# A helical minibinder on the surface of yeast GBP2

The surface of GBP2 covered by this binder is built from two helices, their neighbouring loops and the edge of a strand. It mixes hydrophobic side chains with charged ones and a stretch of exposed backbone. GBP2 is a single-strand telomeric DNA-binding protein from Saccharomyces cerevisiae, and the 85-residue minibinder meets it mainly with its second and third helices.

Target sequence: GSHIDETAAKFTEGVNPGGDRNCFIYCSNLPFSTARSDLFDLFGPIGKINNAELKPQENGQPTGVAVVEYENLVDADFCIQKLNNYNYGGCSLQISYARRD

Starting binder: PPLEDPAEARRLVEEASRALRRIEREAPNPGALVGEMMRRDLQELGRAVAERGGLDAEQMASARFYARRFHELLEEVREERRRRQ

Predicted complex (target, then binder):
């Protein structure tokens, strides 16, 4: 795999949607063409991001999933309020608080 | 939905709008800081205040967020400029 895949795998490993309120955001249904830099363009205006990674797939195929960690809890709240069901690149984003199992 | 505190609504929208205009004037790349969705949302809040004299609870929450967020972004723009000195 690539160097980026291992870092992204560590950050996104075991992360699932539908968590309780926290600073981590689970986003799915991203266009398959989405790059890591696009995550900062999309989520950065909402608030300061500590990290954002795309969840890797077997053979490097896109999952359409990203995990974003905001610095401030209220920014995660607003992210869900404004971007859940937002049409991005022809896809309706699905956003909730992340949980780690 | 019921309208909340019209004076507060007007003040928050004015504060957010002023901060946004300053970001657009002072930032080297304002589009990287403030997205089209936020611009459109603030325009709608402004229209609601102008036409109805206030905002409902959800709109008021958005106005409070934008007033805070745009002020934060403006401070970051100004801090970065000072750091380059």
């Amino acid at each position: 795999g690539s160097h980026i895949d291992e870092t992204a795998a560590k950050f996104t490993e075991g992360v699932n949607p539908g968590g309780d309120r926290n600073c981590f955001i689970y986003c799915s249904n991203l266009p398959f063409s989405t790059a890591r830099s696009d995550l900062f363009d999309l989520f950065g205006p909402i608030g300061k991001i500590n990290n954002a990674e795309l969840k890797p797939q077997e053979n490097g195929q896109p999952t359409g999933v990203a995990v974003v960690e905001y610095e401030n809890l209220v920014d995660a709240d607003f992210c869900i309020q404004k971007l859940n069901n937002y049409n991005y690149g022809g896809c309706s984003l699905q956003i909730s608080y992340a949980r780690r199992d | 939905p019921p309208l909340e505190d019209p004076a507060e609504a007007r003040r928050l929208v004015e504060e957010a709008s002023r901060a946004l205009r300053r970001i657009e004037r002072e930032a080297p790349n304002p589009g990287a800081l403030v997205g089209e969705m936020m611009r459109r949302d603030l325009q709608e809040l402004g229209r609601a205040v102008a036409e109805r004299g206030g905002l409902d609870a959800e709109q008021m929450a958005s106005a409070r967020f934008y007033a805070r967020r745009f002020h934060e972004l403006l401070e970051e723009v100004r801090e970065e400029r000072r750091r380059r000195q």

Every structure here, and every gain, loss or lack of change, is estimated by computation rather than measured. Each candidate makes one or more substitutions in the binder and is compared with the baseline, the best design up to that point.

## Around the target's Lys82

The first candidate changes aspartate 41 to alanine, in the binder's second helix, where the aspartate forms a salt bridge with the target's Lys82. Predicted affinity falls sharply. The variant has no reliable docked position, probably because a methyl group offers the lysine no opposite charge.

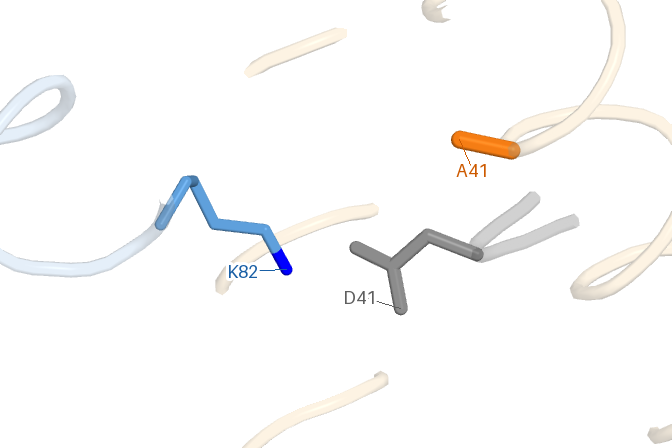
Aspartate 41 to alanine beside the target's Lys82, with the old side chain in gray, the new one in orange and the target in blue. In every panel, a dashed line is a polar contact in that particular model; the description keeps to bonds found in a majority of the models.

One turn away, methionine 37 to valine replaces a side chain that lies against the target's Lys82 and Tyr86. This is predicted to weaken binding, and the model cannot place the binder with certainty. Short, branched valine may lack the reach of flexible methionine.

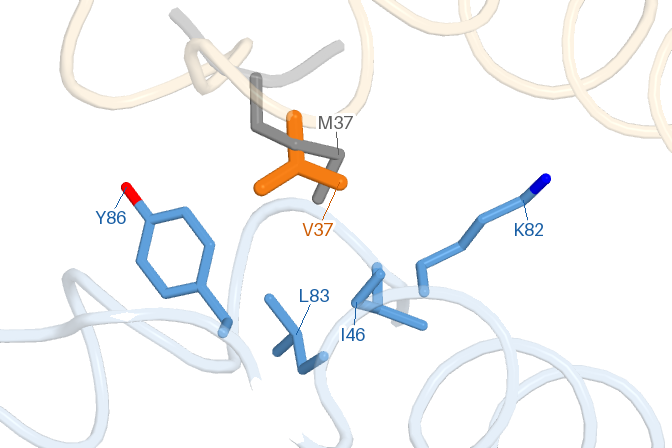
Methionine 37 to valine, with the target's Ile46, Lys82, Leu83 and Tyr86.

In the third helix, alanine 61 to glutamate alters a position with no steady target contact. The substitution is predicted to be neutral. Glutamate finds no lasting partner either, and the starting design remains the baseline.

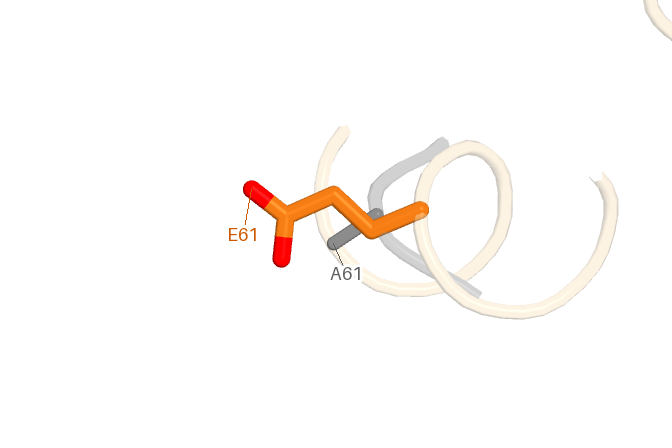
Alanine 61 to glutamate, with no target residue close enough to draw.

Aspartate 41 to serine puts a small polar group in place of the binder's salt bridge to the target's Lys82. It is predicted to be strongly deleterious, again with no dependable binding mode. Together with the alanine result, this suggests that polarity alone cannot stand in for the carboxylate's charge and reach.

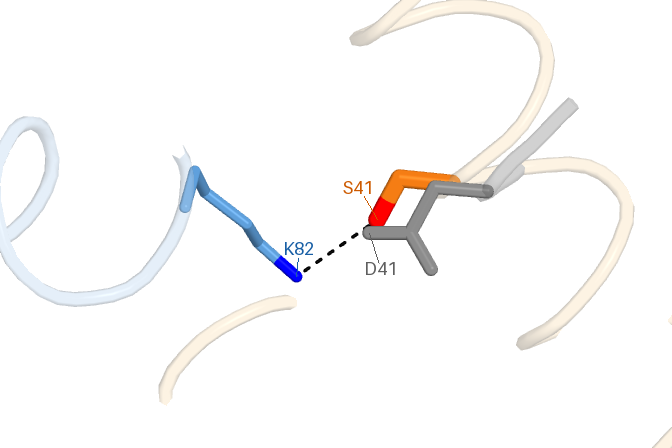
Aspartate 41 to serine near the target's Lys82.

The binder's Ser62 hydrogen-bonds to the same lysine from the third helix, and the next candidate changes serine 62 to aspartate. Predicted affinity holds steady, so serine stays. The aspartate forms a salt bridge with the target's Lys82 and a hydrogen bond with its Gln81, but the cost of stripping water from a charged group may cancel the gain.

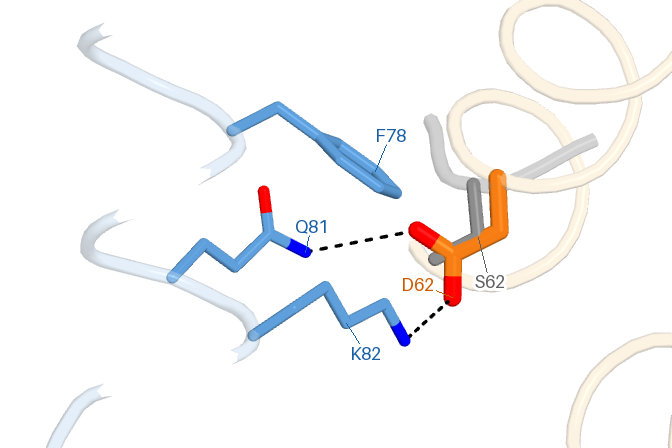
Serine 62 to aspartate, with the target's Phe78, Gln81 and Lys82.

## The patch from Pro45 to Phe78

One candidate combines leucine 33 to isoleucine, phenylalanine 65 to alanine and arginine 69 to leucine. Leu33 grazes the target's Pro45, and Phe65 rests on its Ile46 and Phe78. Arg69 hydrogen-bonds to the target backbone at Gly44, Pro45 and Ile46 while lying along Ile46 and Gly47.

The combination is predicted to impair binding severely, and no convincing complex emerges. Losing an aromatic ring and losing arginine's hydrogen-bond donors are both plausible causes, though their effects cannot be separated here.

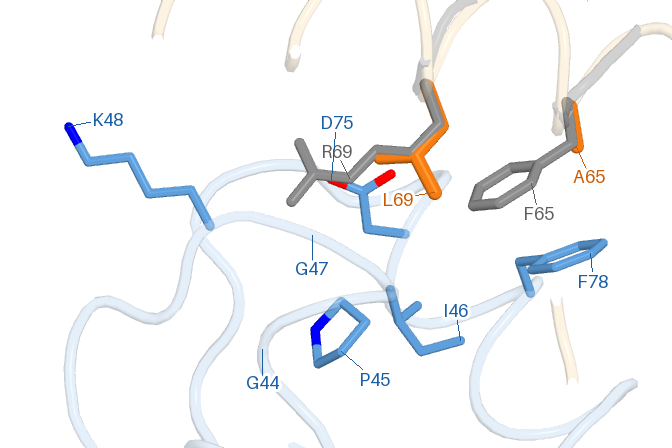
Arginine 69 to leucine and phenylalanine 65 to alanine, laid onto the earlier design's pose, with target residues including Gly44, Pro45, Ile46 and Phe78.

Leucine 33 to glutamine changes only the second-helix residue that grazes the target's Pro45. It is predicted to strengthen binding, and this candidate becomes the baseline. Glutamine touches the proline just as lightly, so the contacts do not explain the gain, although a polar side chain may suit a partly exposed position.

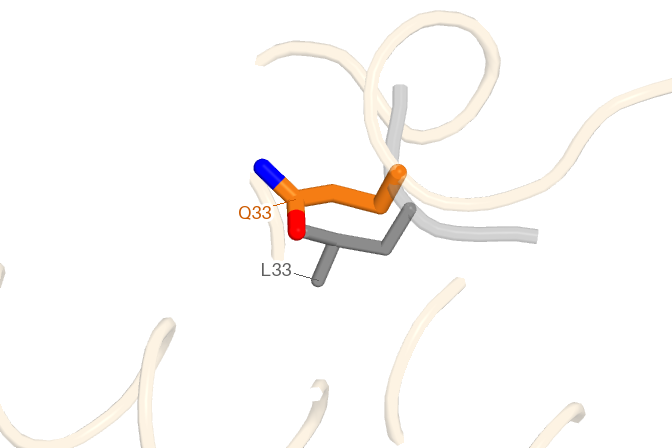
Leucine 33 to glutamine, with no target residue near enough to show.

## The rim by Gln81 and the binder's first helix

Next come glycine 46 to alanine, glutamate 58 to arginine and alanine 61 to glutamate. Of the original residues, only Glu58 reaches the target, brushing Gln81. Predicted affinity rises, and all three substitutions enter the baseline.

Arg58 still brushes the target's Gln81, Glu61 now skims its Phe78 and Gln81, and the binder's Ala46 makes no steady contact. The binder's Glu72 also comes close to the target's like-charged Asp75. These contacts hardly account for the gain. Alanine may steady the second helix, and Arg58 and Glu61 are spaced suitably to pair within the third. No single substitution can take the credit, and Glu61 alone was neutral earlier.

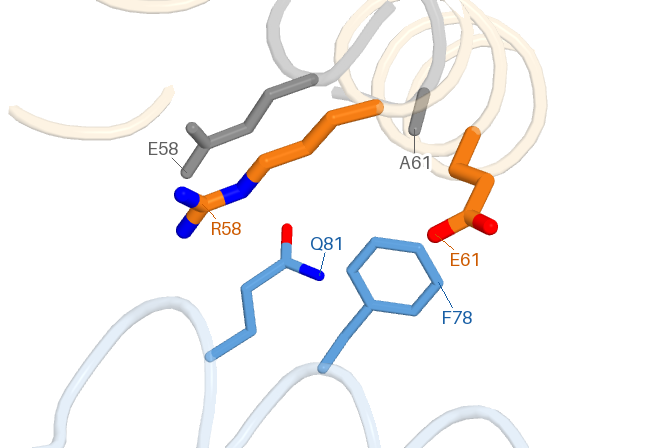
Glutamate 58 to arginine and alanine 61 to glutamate, with the target's Phe78 and Gln81.

Arginine 25 to glutamate reverses a charge in the binder's first helix, at a position with no steady target contact. Predicted binding is essentially unchanged, and the substitution is not kept. Glutamate also stays clear of the target. Elsewhere, a contact that the binder's Gln33 makes with the target's Tyr86 in the baseline disappears, at no evident cost.

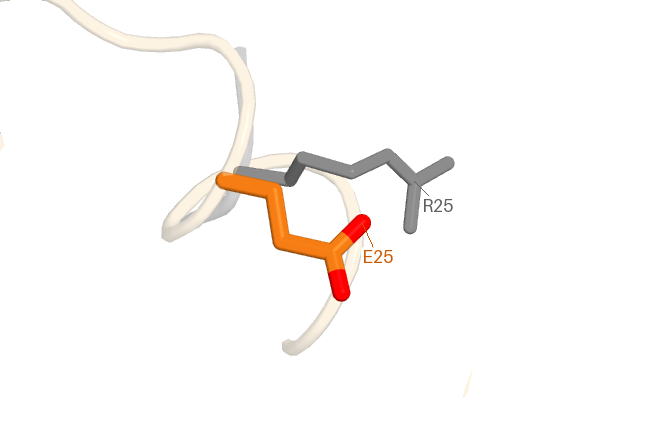
Arginine 25 to glutamate, with no target residue within drawing range.

## Facing the target's Asp41 and Asp75

Alanine 32 to threonine alters the loop before the binder's second helix, where alanine has no consistent partner. The substitution is predicted to be beneficial and joins the baseline. Threonine settles against the target's Asp41, while the binder's Met37 and Tyr66 lose their packing against the target's Lys82. The larger side chain seems to extend the interface to an edge that alanine cannot reach.

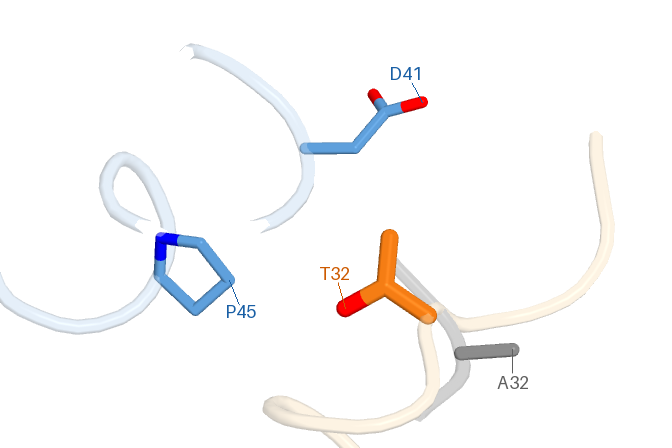
Alanine 32 to threonine, with the target's Asp41 and Pro45.

A third-helix candidate brings together arginine 58 to leucine, serine 62 to asparagine and arginine 69 to glutamine. The old residues respectively brush the target's Gln81, hydrogen-bond to its Lys82 and grip its backbone from Gly44 to Ile46. Predicted affinity falls steeply, and the binder's placement becomes uncertain. Shorter, uncharged glutamine may be unable to hold that backbone, but the other substitutions could contribute.

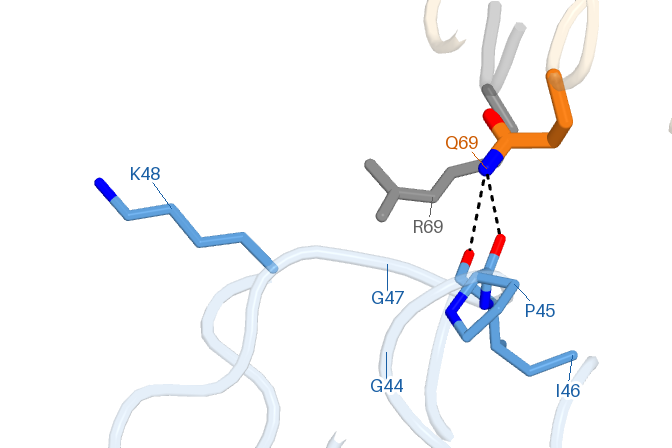
Arginine 69 to glutamine, with the target's Gly44, Pro45, Ile46, Gly47 and Lys48.

Threonine 32 to asparagine revisits the loop residue resting on the target's Asp41. The predicted effect is neutral, so threonine remains. Asparagine hydrogen-bonds to the backbone of that aspartate, suggesting that a modest polar side chain can serve here through either packing or hydrogen bonding.

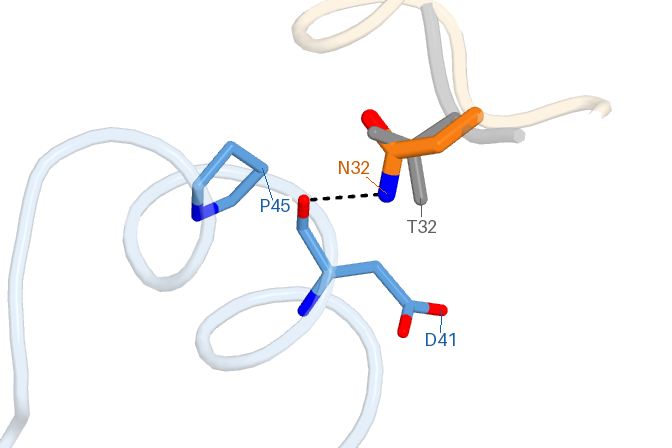
Threonine 32 to asparagine, with the target's Asp41 and Pro45.

Another candidate makes the substitutions tyrosine 66 to tryptophan, arginine 68 to lysine and glutamate 76 to serine. Tyr66 lightly touches the target's Lys82, Arg68 forms a salt bridge with its Asp75, and Glu76 has no steady partner. Together they are predicted to weaken binding greatly, leaving no trustworthy model of the complex. Tryptophan may crowd the interface, or lysine may pair less well with the aspartate, but neither is tested alone.

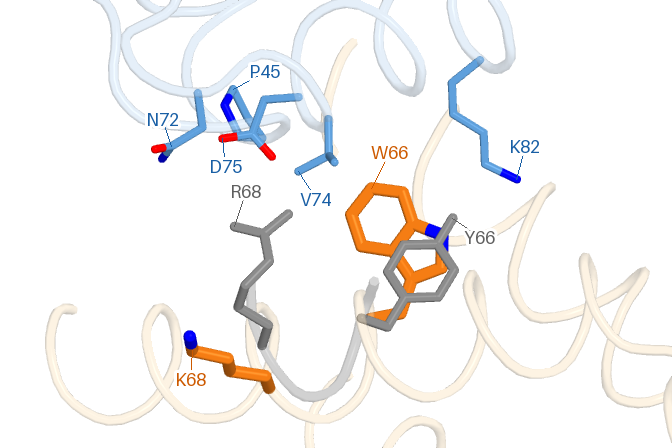
Tyrosine 66 to tryptophan and arginine 68 to lysine, with target residues including Val74, Asp75 and Lys82.

## The binder's periphery and the surface around Pro45

Glutamate 4 to glycine changes a loop near the binder's N-terminus that makes no steady target contact. It is predicted to be neutral and is not adopted. Glycine makes no contact either, so the interface probably has little use for this side chain.

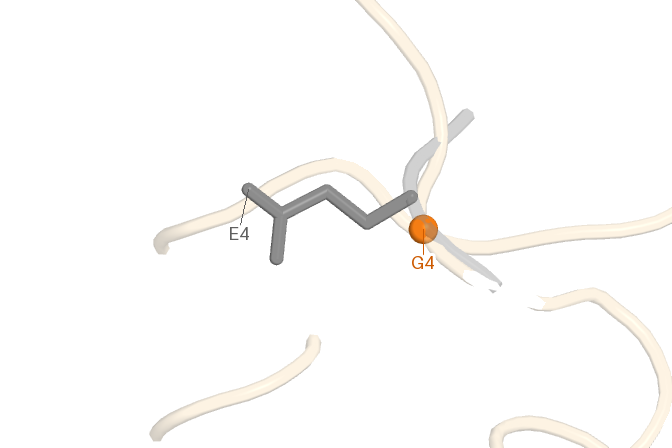
Glutamate 4 to glycine, with no target residue close enough to appear.

In the second helix, glycine 35 to aspartate adds a side chain where the binder just meets the target's Pro45. This is predicted to be highly deleterious, and the model finds no secure docking arrangement. There may be too little room beside the proline, whose nonpolar ring is also a poor neighbour for a charge.

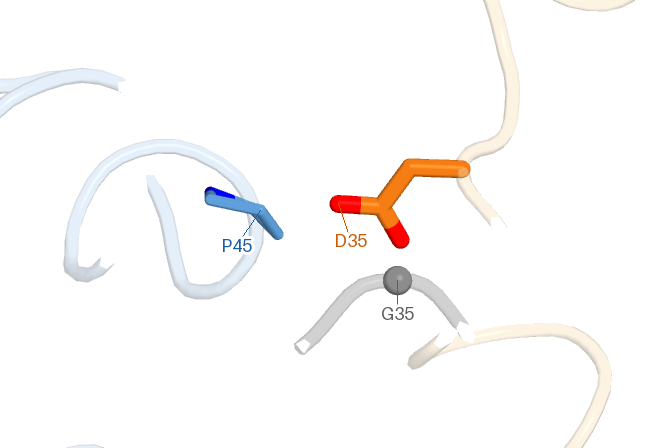
Glycine 35 to aspartate beside the target's Pro45.

Arginine 69 to asparagine changes only the binder residue that hydrogen-bonds to the target backbone from Gly44 to Ile46. Predicted affinity drops a long way, with no well-defined complex. This isolates the importance of Arg69 and fits the earlier combinations containing leucine or glutamine. Arginine's length and positively charged tip probably let it reach backbone carbonyls that the replacements cannot satisfy.

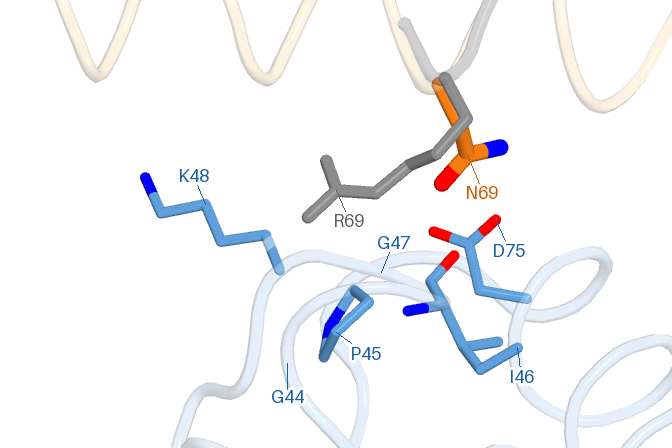
Arginine 69 to asparagine, laid onto the earlier design's pose, with target residues including Gly44, Pro45, Ile46 and Gly47.

Further along the third helix, valine 77 to alanine trims a residue with no regular target contact. Predicted binding stays about level, and the baseline keeps valine. Alanine likewise remains off the interface and presumably supports the helix well enough.

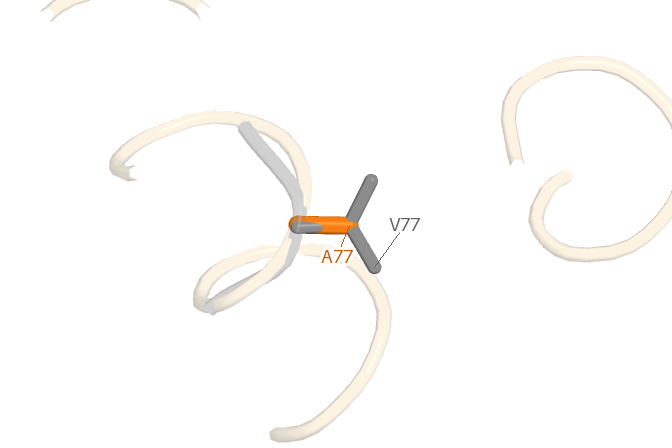
Valine 77 to alanine, with no target residue near enough to draw.

Methionine 38 to tryptophan enlarges a second-helix side chain nestled against the target's Pro45. It is predicted to impair binding substantially, and the binder cannot be placed reliably. A rigid double ring probably does not fit the space that methionine bends into.

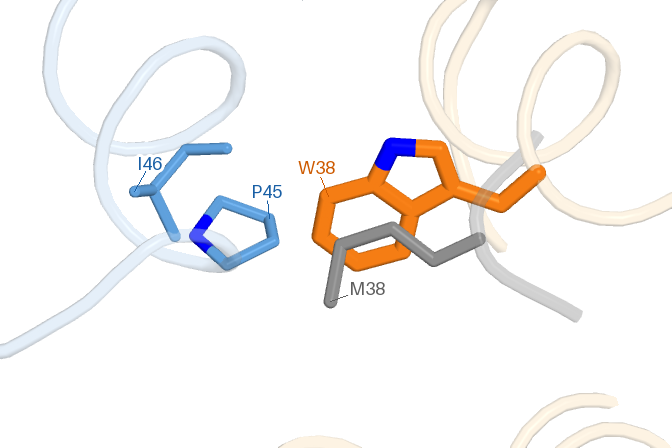
Methionine 38 to tryptophan, with the target's Pro45 and Ile46.

Methionine 38 to valine is then combined with aspartate 41 to glutamate and glutamate 61 to valine. In the baseline, these binder residues rest on the target's Pro45, pair with its Lys82 and skim its Phe78 and Gln81, respectively. Predicted affinity falls heavily, and no clear binding mode remains. Valine 38 may leave a gap, and the longer glutamate may misalign the salt bridge, but the loss cannot be assigned to one substitution.

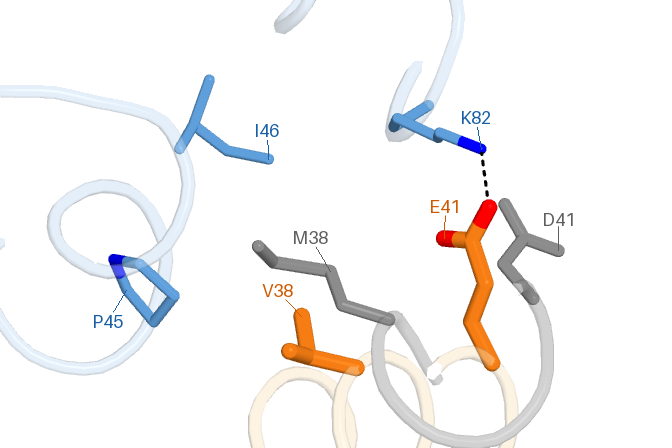
Aspartate 41 to glutamate and methionine 38 to valine, with the target's Pro45, Ile46 and Lys82.

## The whole interface

The best design is the baseline established by alanine 32 to threonine, which also carries Gln33, Ala46, Arg58 and Glu61. It is predicted to bind far better than the starting design, and its interface is modelled with confidence.

Final binder: PPLEDPAEARRLVEEASRALRRIEREAPNPGTQVGEMMRRDLQELARAVAERGGLDARQMESARFYARRFHELLEEVREERRRRQ

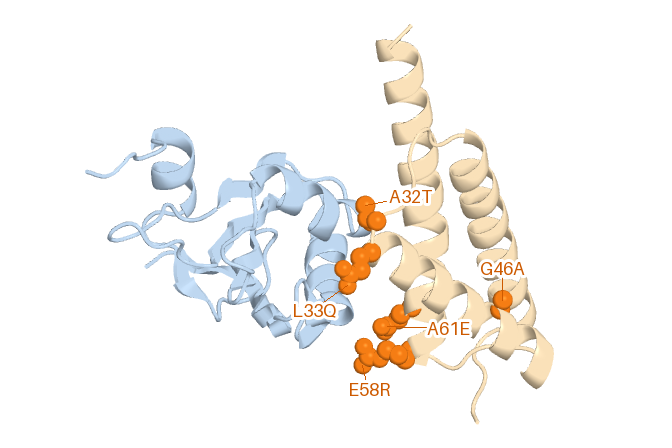
The final complex, with the target in pale blue, the binder in pale orange and the side chains that differ from the start as orange spheres.

The predictions favor two polar anchors on the binder: an aspartate at 41 for the target's Lys82, and an arginine at 69 for the backbone from Gly44 to Ile46. They also favor flexible methionines at 37 and 38, against the target's Tyr86 and Pro45.

In the final model, the binder's Val34 sits among the target's Leu42, Pro45, Leu83 and Tyr86, its Phe65 covers Ile46 and Phe78, and its Arg68 pairs with Asp75. None of these three is changed alone, so their individual worth is less certain.

At the edges, the predictions favor polar residues. Threonine or asparagine suits binder position 32, and serine or aspartate suits 62. Glutamine suits 33, where it ends up hydrogen-bonding to the target's Tyr86 and the backbone of Asn87. The predictions argue against replacing either anchor with a short, uncharged residue, shortening Met37 to valine, or crowding the target's Pro45 with bulk or charge from binder positions 35 and 38.